The nanobody covered a largely nonpolar surface on a NIF system FeS cluster assembly NifU N-terminal domain-containing protein. That surface comprised a loop near the N terminus, one face of the following helix, and a proline and a lysine from later in the chain. All structures and binding outcomes here are predictions, with no affinity measurements behind them.

Target: MDSEPDRKGPVLFYTKAVIDHFMNPRNTGELAEQDTDGFGMAGDPECGDQLKLWIKVHGGRIEKISFKSFGCPGAIATSSMLTALATGKTTEEARSITDDDVIEALGGIPENKKHCSLLGVRALQSAINDREARIREG

Starting nanobody: QVQLVESGGGLVQPGGRLRLSCAASGFTDDIDVMQWYRQSPGTERELVAAIFPKFGVTDYGDSVKGRFTISRDNAKTTVYLEMNSLKPEDTATYYCSAFARLEEYWGRGTQVTVSS

The predicted pose of the binder on its target:
């Protein structure tokens, strides 16, 4: 009996926000070396995914943030969302962004894709650490 | 009107193969992603495979990677799931899903049973 068909499926494995951020990623590409105040990397040896991330900082705030990812749709979408969340933040505020913050902003990601997808926070922290090291050495 | 119709399910022996089809009709916009997911009684639904046609990108759940292949026909109206080396653990209802302009669409599912 189709008196009450469930035309809407359950909660999707990839949400509308994940699909949007994969299809239209924010802040992609490399920054030129002269515009890069910090550089970070993260990878997952099991998936082979790799994330590179660049920041430019002005007045203690992330003025520009950019990434380049060689990974699954989830990795690209989470990196895109992370960069959107981090733009305009102080480096201290940006360091406090968690994997859960990114997941919540995207409305969730499939559990079996979380390990391969969630490289952005580590890459951003790496970029901030790189900037601090450059300041001390320079 | 937009419809997704799955077909190709059935009973197959372990080590066998099946090909599922998802026929898409009524779409006026480009499809952003088409997905297969599956669910067994008493379990949560899981991602099986996804295809993002604009980029030619595919993605797979870990448990099916290397055994299953998602593809699309030249007319871009049908998506396939080639299922090889089937195991009893692959027994489930398989659902097709699509997004177009960030609107989601779902099929009603097709049953796959892998049993001696």

Numbering is sequential along each chain, rather than by an antibody scheme. Initially, CDR1 and CDR3 lay against the target's helix at K16, I19, D20 and M23. CDR2 covered the target's F22, M23 and P73 and reached Y14 and K113, while framework residues met F13, Y14 and K113. Each design was compared with the best so far, called the reference.

## Design 1: A50L, F99V, L102Q

The binder's A50, in CDR2, had no consistent contact. In CDR3, F99 lay against the target's K16 and I19, and L102 against K16, I19 and D20.

Predicted binding was much stronger, and this design became the reference. L50 reached Y14, V99 kept I19, and Q102 formed a backbone hydrogen bond with K16. The binder shifted, bringing its F52 onto I19 and taking its Y37 off F13. Leucine plausibly filled space beside the tyrosine, while glutamine suited charged surroundings, but their contributions could not be separated.

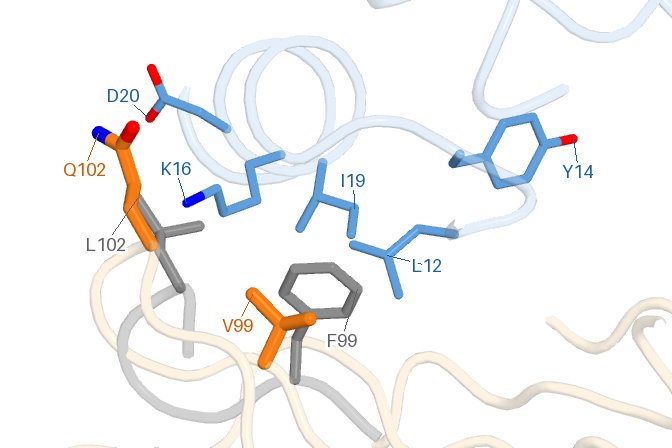
L102Q and F99V near the target's K16, I19 and D20, with old side chains gray, new ones orange and target residues blue. Only one of the repeated predictions is pictured each time, with dashes for its possible hydrogen bonds; a bond that most other predictions lack is treated as absent in the text.

## Design 2: F52M, V57P

Both substitutions fell in CDR2, where F52 nestled among the target's Y14, I19, F22, M23 and P73, and V57 touched P73.

The design came out far behind in the prediction, with no reliable binding arrangement. Flexible methionine may have been a poor replacement for a flat ring in this hydrophobic cluster, and proline may have distorted the loop.

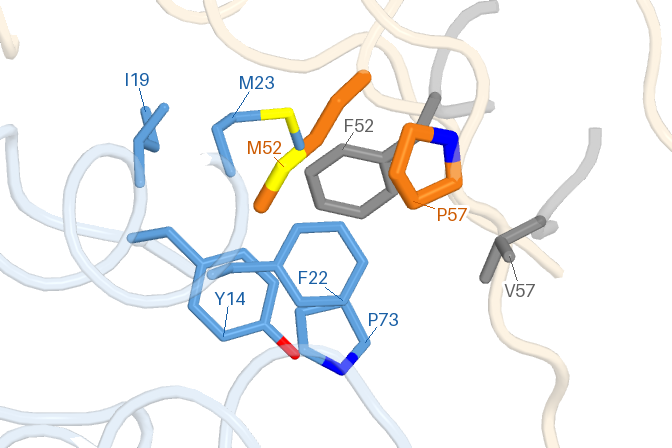
F52M and V57P beside the target's Y14, I19, F22, M23 and P73.

## Design 3: L50G, S97T

The binder's L50 rested on the target's Y14, while S97 in CDR3 only grazed L12.

Predicted affinity decreased sharply, and the binder could not be placed with confidence. Glycine removed the side chain covering Y14 and may have loosened the backbone, though threonine could also have contributed.

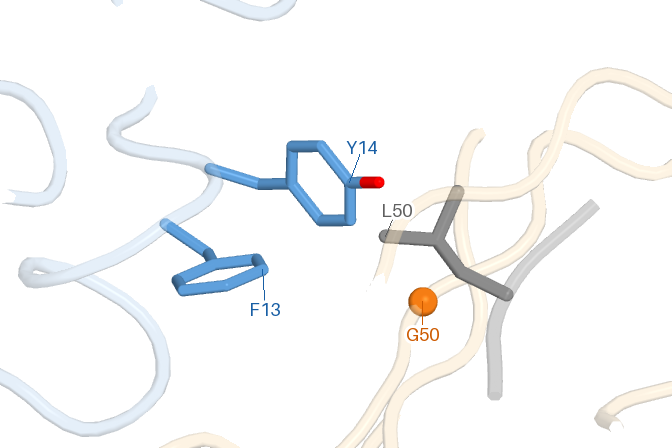
L50G near the target's F13 and Y14.

## Design 4: L50I, F52S, K54R

In CDR2, L50 touched the target's Y14, F52 occupied the hydrophobic cluster, and K54 lay along M23.

These substitutions were expected to reduce affinity greatly, and no dependable complex emerged. Exchanging phenylalanine for small, polar serine was the most drastic change and the likeliest cause.

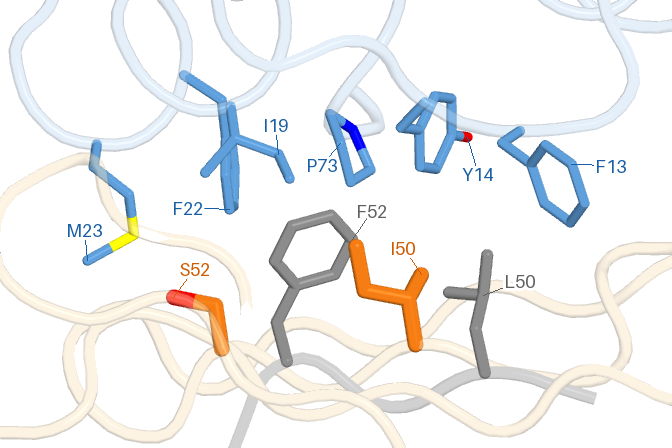
F52S and L50I with the target's F13, Y14, I19, F22, M23 and P73.

## Design 5: V33I, F55K

V33 in CDR1 contacted the target's I19, and F55 in CDR2 covered F22 and M23.

This design came out ahead in the prediction and replaced the reference. I33 and K55 kept the same partners, while a shift of the binder drew its K54 away from M23. Isoleucine may have fitted I19 more snugly, and lysine's hydrocarbon stem could cover nonpolar surface while leaving its charge in water. Either might account for the gain.

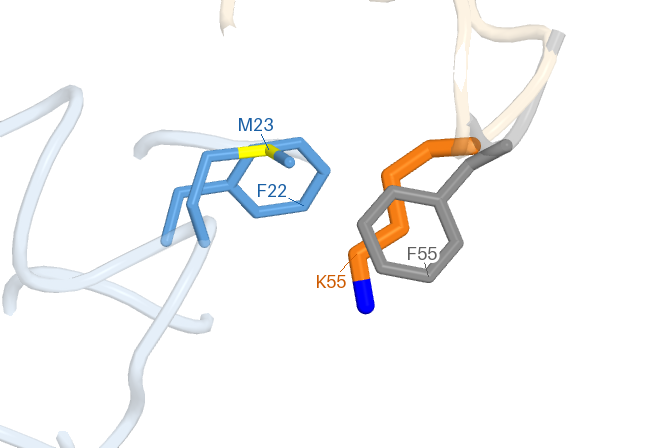
F55K against the target's F22 and M23.

## Design 6: D32E, I33K, D59G

In CDR1, D32 touched the target's I19 and M23, and I33 touched I19. D59 in CDR2 formed a salt bridge with the target's K113.

Predicted binding was far weaker, and the binder's position was uncertain. Lysine put a charge where isoleucine had met a nonpolar partner, and glycine removed the salt bridge, so both were plausible liabilities.

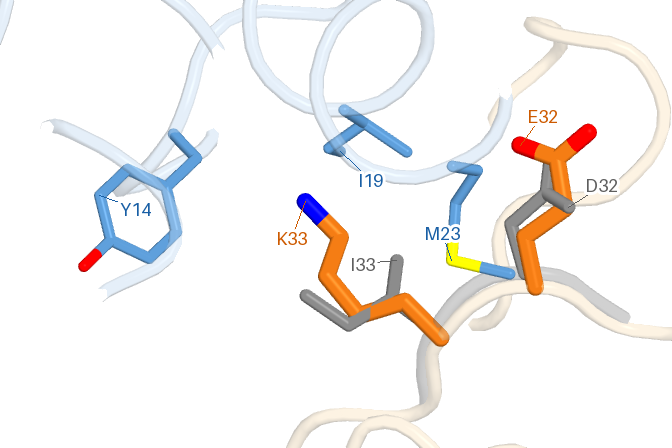
I33K and D32E, overlaid on the reference pose, near the target's Y14, I19 and M23.

## Design 7: L50R, F52Q

The binder's L50 now lay against both F13 and Y14 of the target, with F52 still in the adjoining hydrophobic cluster.

The pair was expected to reduce affinity substantially. In a shifted complex, R50 met F22 and hydrogen-bonded to the backbone of G71, while Q52 retained only M23. The binder's E104 gained a backbone hydrogen bond with L12, and its Y105 and W106 reached G9 and V11. These additions apparently could not make up for the lost nonpolar packing.

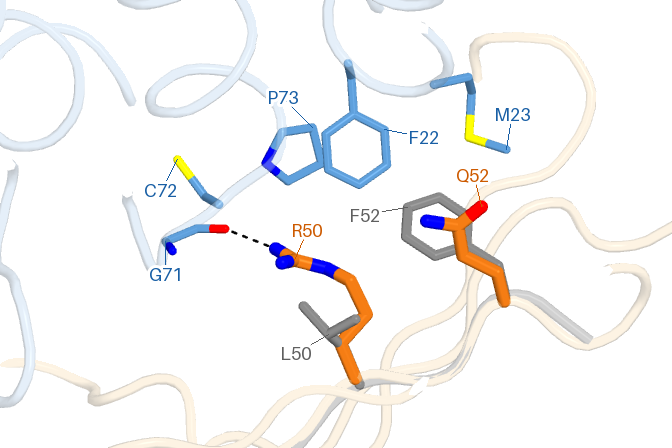
L50R and F52Q near the target's F22, M23, G71 and P73, with the old binder overlaid on the new pose.

## Design 8: F52K, V99F, Q102H

Alongside the change at F52 in the cluster, this design altered V99, which touched the target's I19, and Q102, which touched D20 and made the backbone hydrogen bond with K16.

It fell far behind in the prediction and yielded no trustworthy complex. Burying lysine in the cluster was probably costly. Phenylalanine had occupied position 99 at the start, making it a less obvious explanation on its own.

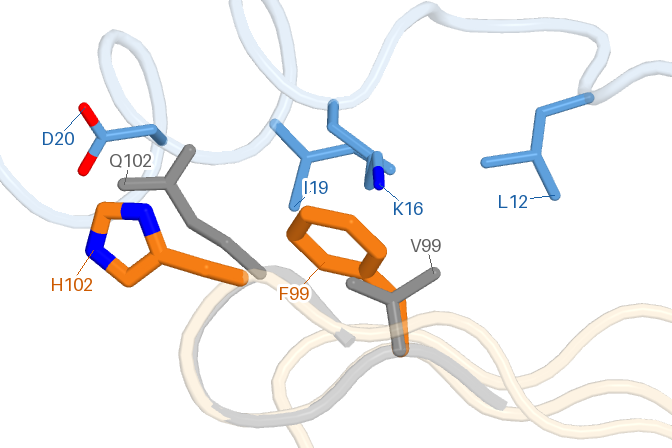
Q102H and V99F, overlaid on the reference pose, beside the target's K16, I19 and D20.

## Design 9: L50I, K54L, V99A

The binder's L50 contacted the target's F13 and Y14, K54 only brushed M23, and V99 sat against I19.

Predicted affinity dropped steeply. I50 kept Y14 but lost F13, and A99 hardly reached L12 or I19. L54 did settle on M23, and the repositioned binder added contacts from V57 to F22, E104 to K16 and W106 to R7. Thinner packing at F13 and I19 seemingly outweighed those gains.

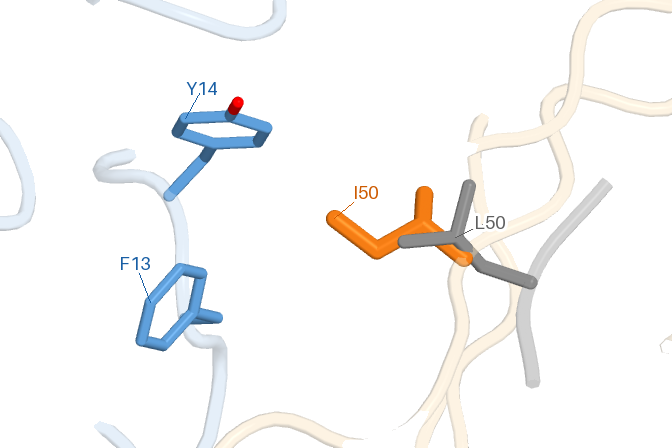
L50I beside the target's F13 and Y14.

## Design 10: K54W, D59Q

K54 had only marginal contact with the target's M23, whereas D59 paired with K113.

The prediction put this design far behind, without a credible docking arrangement. Neutral glutamine could not preserve the charge pair, and tryptophan may have been too bulky beside M23.

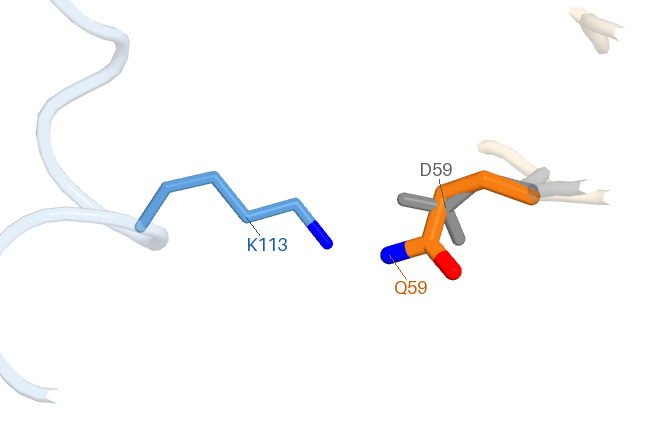
D59Q, overlaid on the reference pose, near the target's K113.

## Design 11: S97T, V99R

In CDR3, S97 skimmed the target's L12 and V99 contacted I19.

Predicted binding was much weaker. T97 had no persistent partner, and R99 stretched along K16 and I19. As the binder moved, its Y37, E44 and V57 picked up L12, P10 and F22 respectively, while D32 lost M23. Arginine's positive charge near K16 may have been unfavorable, though the contacts alone did not explain so large a loss.

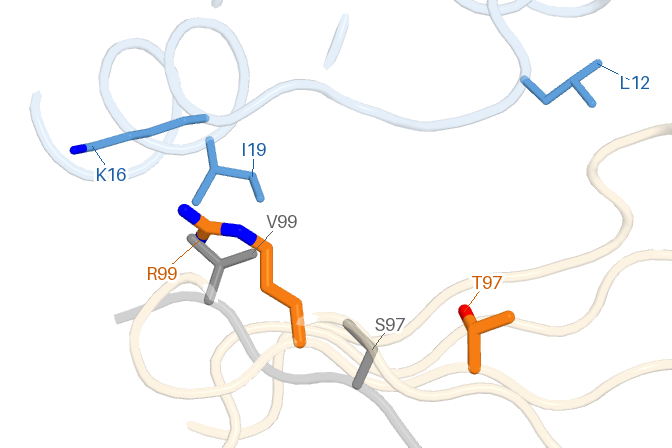
V99R and S97T near the target's L12, K16 and I19.

## Design 12: D32I, F52I, V99Y

All three original binder residues touched the target's I19. D32 also reached M23, and F52 spanned the rest of the cluster.

Predicted affinity decreased greatly, with no convincing placement of the binder. Isoleucine kept position 52 hydrophobic but lacked the ring's shape, and tyrosine may have crowded I19.

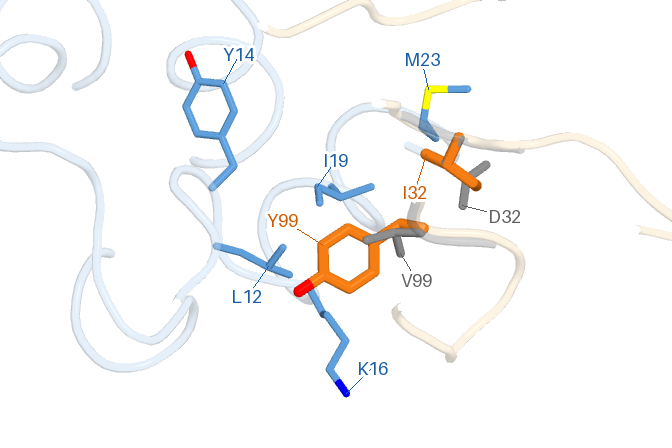
V99Y and D32I, overlaid on the reference pose, near the target's K16, I19 and M23.

## Design 13: D59E, S97I

The binder's D59 held the salt bridge to the target's K113, and S97 made glancing contact with L12.

Predicted affinity was essentially unchanged, so the reference stayed. E59 kept the bridge and both contacted and hydrogen-bonded to Y14, while I97 only brushed V11 and L12. With the binder shifted, its Q35 and Y37 hydrogen-bonded to the backbones of F13 and V11 respectively, and Y37 also rested on V11. Keeping the negative charge probably made glutamate acceptable, but the extra contacts brought no evident net benefit.

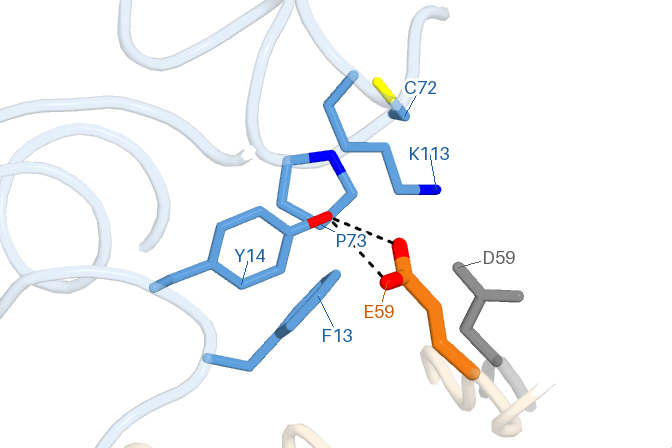
D59E with the target's Y14 and K113.

## Design 14: K54V, Q102K, E104L

K54 lay at the fringe of the target's M23. In CDR3, Q102 engaged K16 and D20, and E104 rested on L12.

The substitutions were expected to reduce affinity considerably, and the complex could not be modelled reliably. Adding a lysine and removing a glutamate made CDR3 more positive near the target's K16, which may have caused repulsion.

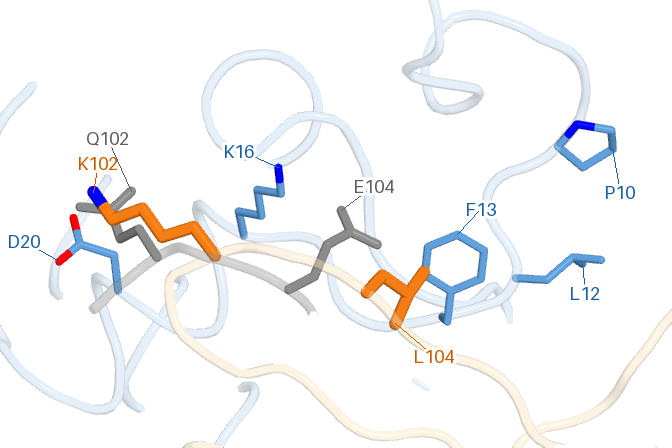
Q102K and E104L near the target's L12, K16 and D20.

## Design 15: I33H, K54T, V99P

The binder's I33 and V99 both pressed against the target's I19, while K54 scarcely reached M23.

This design came out well behind in the prediction, its orientation unresolved. Polar histidine and backbone-constraining proline may each have disrupted the fit around I19.

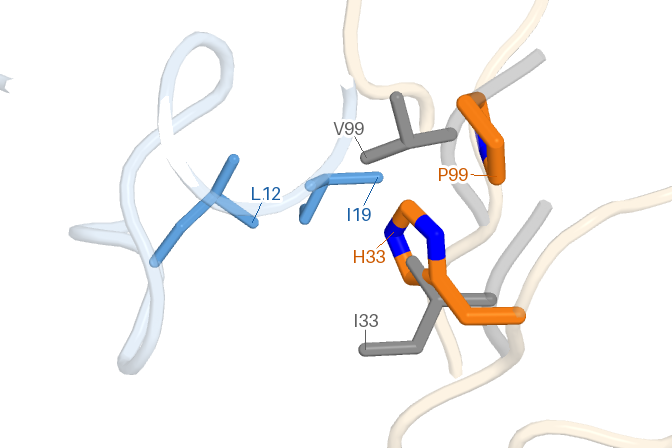
V99P and I33H, overlaid on the reference pose, near the target's L12 and I19.

## Design 16: I33T, F52L, D59S

I33 contacted the target's I19, F52 filled the cluster, and D59 paired with K113.

Predicted binding weakened greatly, and no confident complex was obtained. Threonine and leucine offered less nonpolar surface, and serine lacked the charge, so any or all could have been responsible.

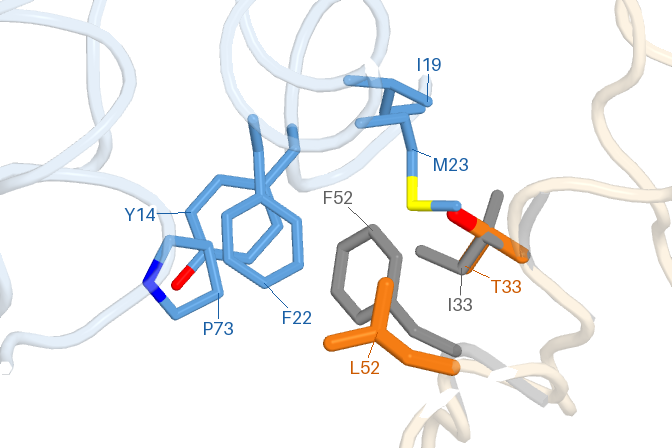
F52L and I33T, overlaid on the reference pose, among the target's Y14, I19, F22, M23 and P73.

## What the target favors

Design 5 was the best overall, carrying A50L, F99V and L102Q along with V33I and F55K. Its interface was modelled with confidence, and its predicted binding was far stronger than that of the starting nanobody.

Final nanobody: QVQLVESGGGLVQPGGRLRLSCAASGFTDDIDIMQWYRQSPGTERELVALIFPKKGVTDYGDSVKGRFTISRDNAKTTVYLEMNSLKPEDTATYYCSAVARQEEYWGRGTQVTVSS

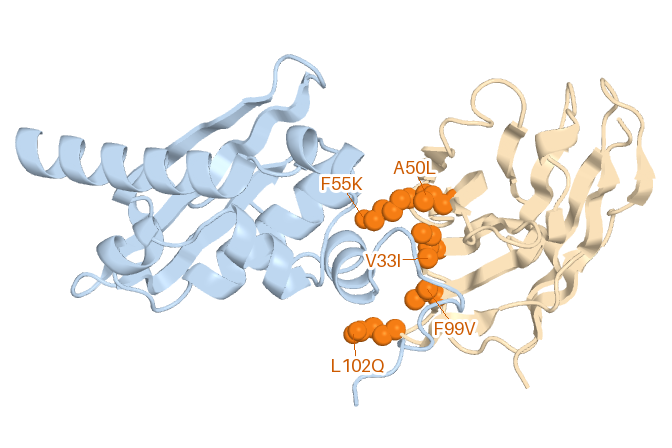
The final complex, with the target pale blue, the binder pale orange and side chains that differ from the start as orange spheres.

Because substitutions always came in groups, preferences at single positions remain inferences. The predictions favored close nonpolar packing at the center: phenylalanine at binder position 52 among the target's Y14, I19, F22, M23 and P73, leucine at 50 against F13 and Y14, and isoleucine at 33 and valine at 99 against I19. Every design that replaced F52 fell far behind, even when the replacement was hydrophobic.

Around that center, the predictions favored an acidic residue at binder position 59, either aspartate or glutamate, opposite the target's K113. They accommodated lysine at 55 over F22 and M23, and glutamine at 102 beside K16 and D20. The binder's Y37, R45, L47, E104 and W106 completed the interface along the target's P10 to F13 loop. The changes to avoid, on these predictions, were polar or charged side chains at 33, 50 and 52, departures from valine at 99, and loss of the negative charge at 59.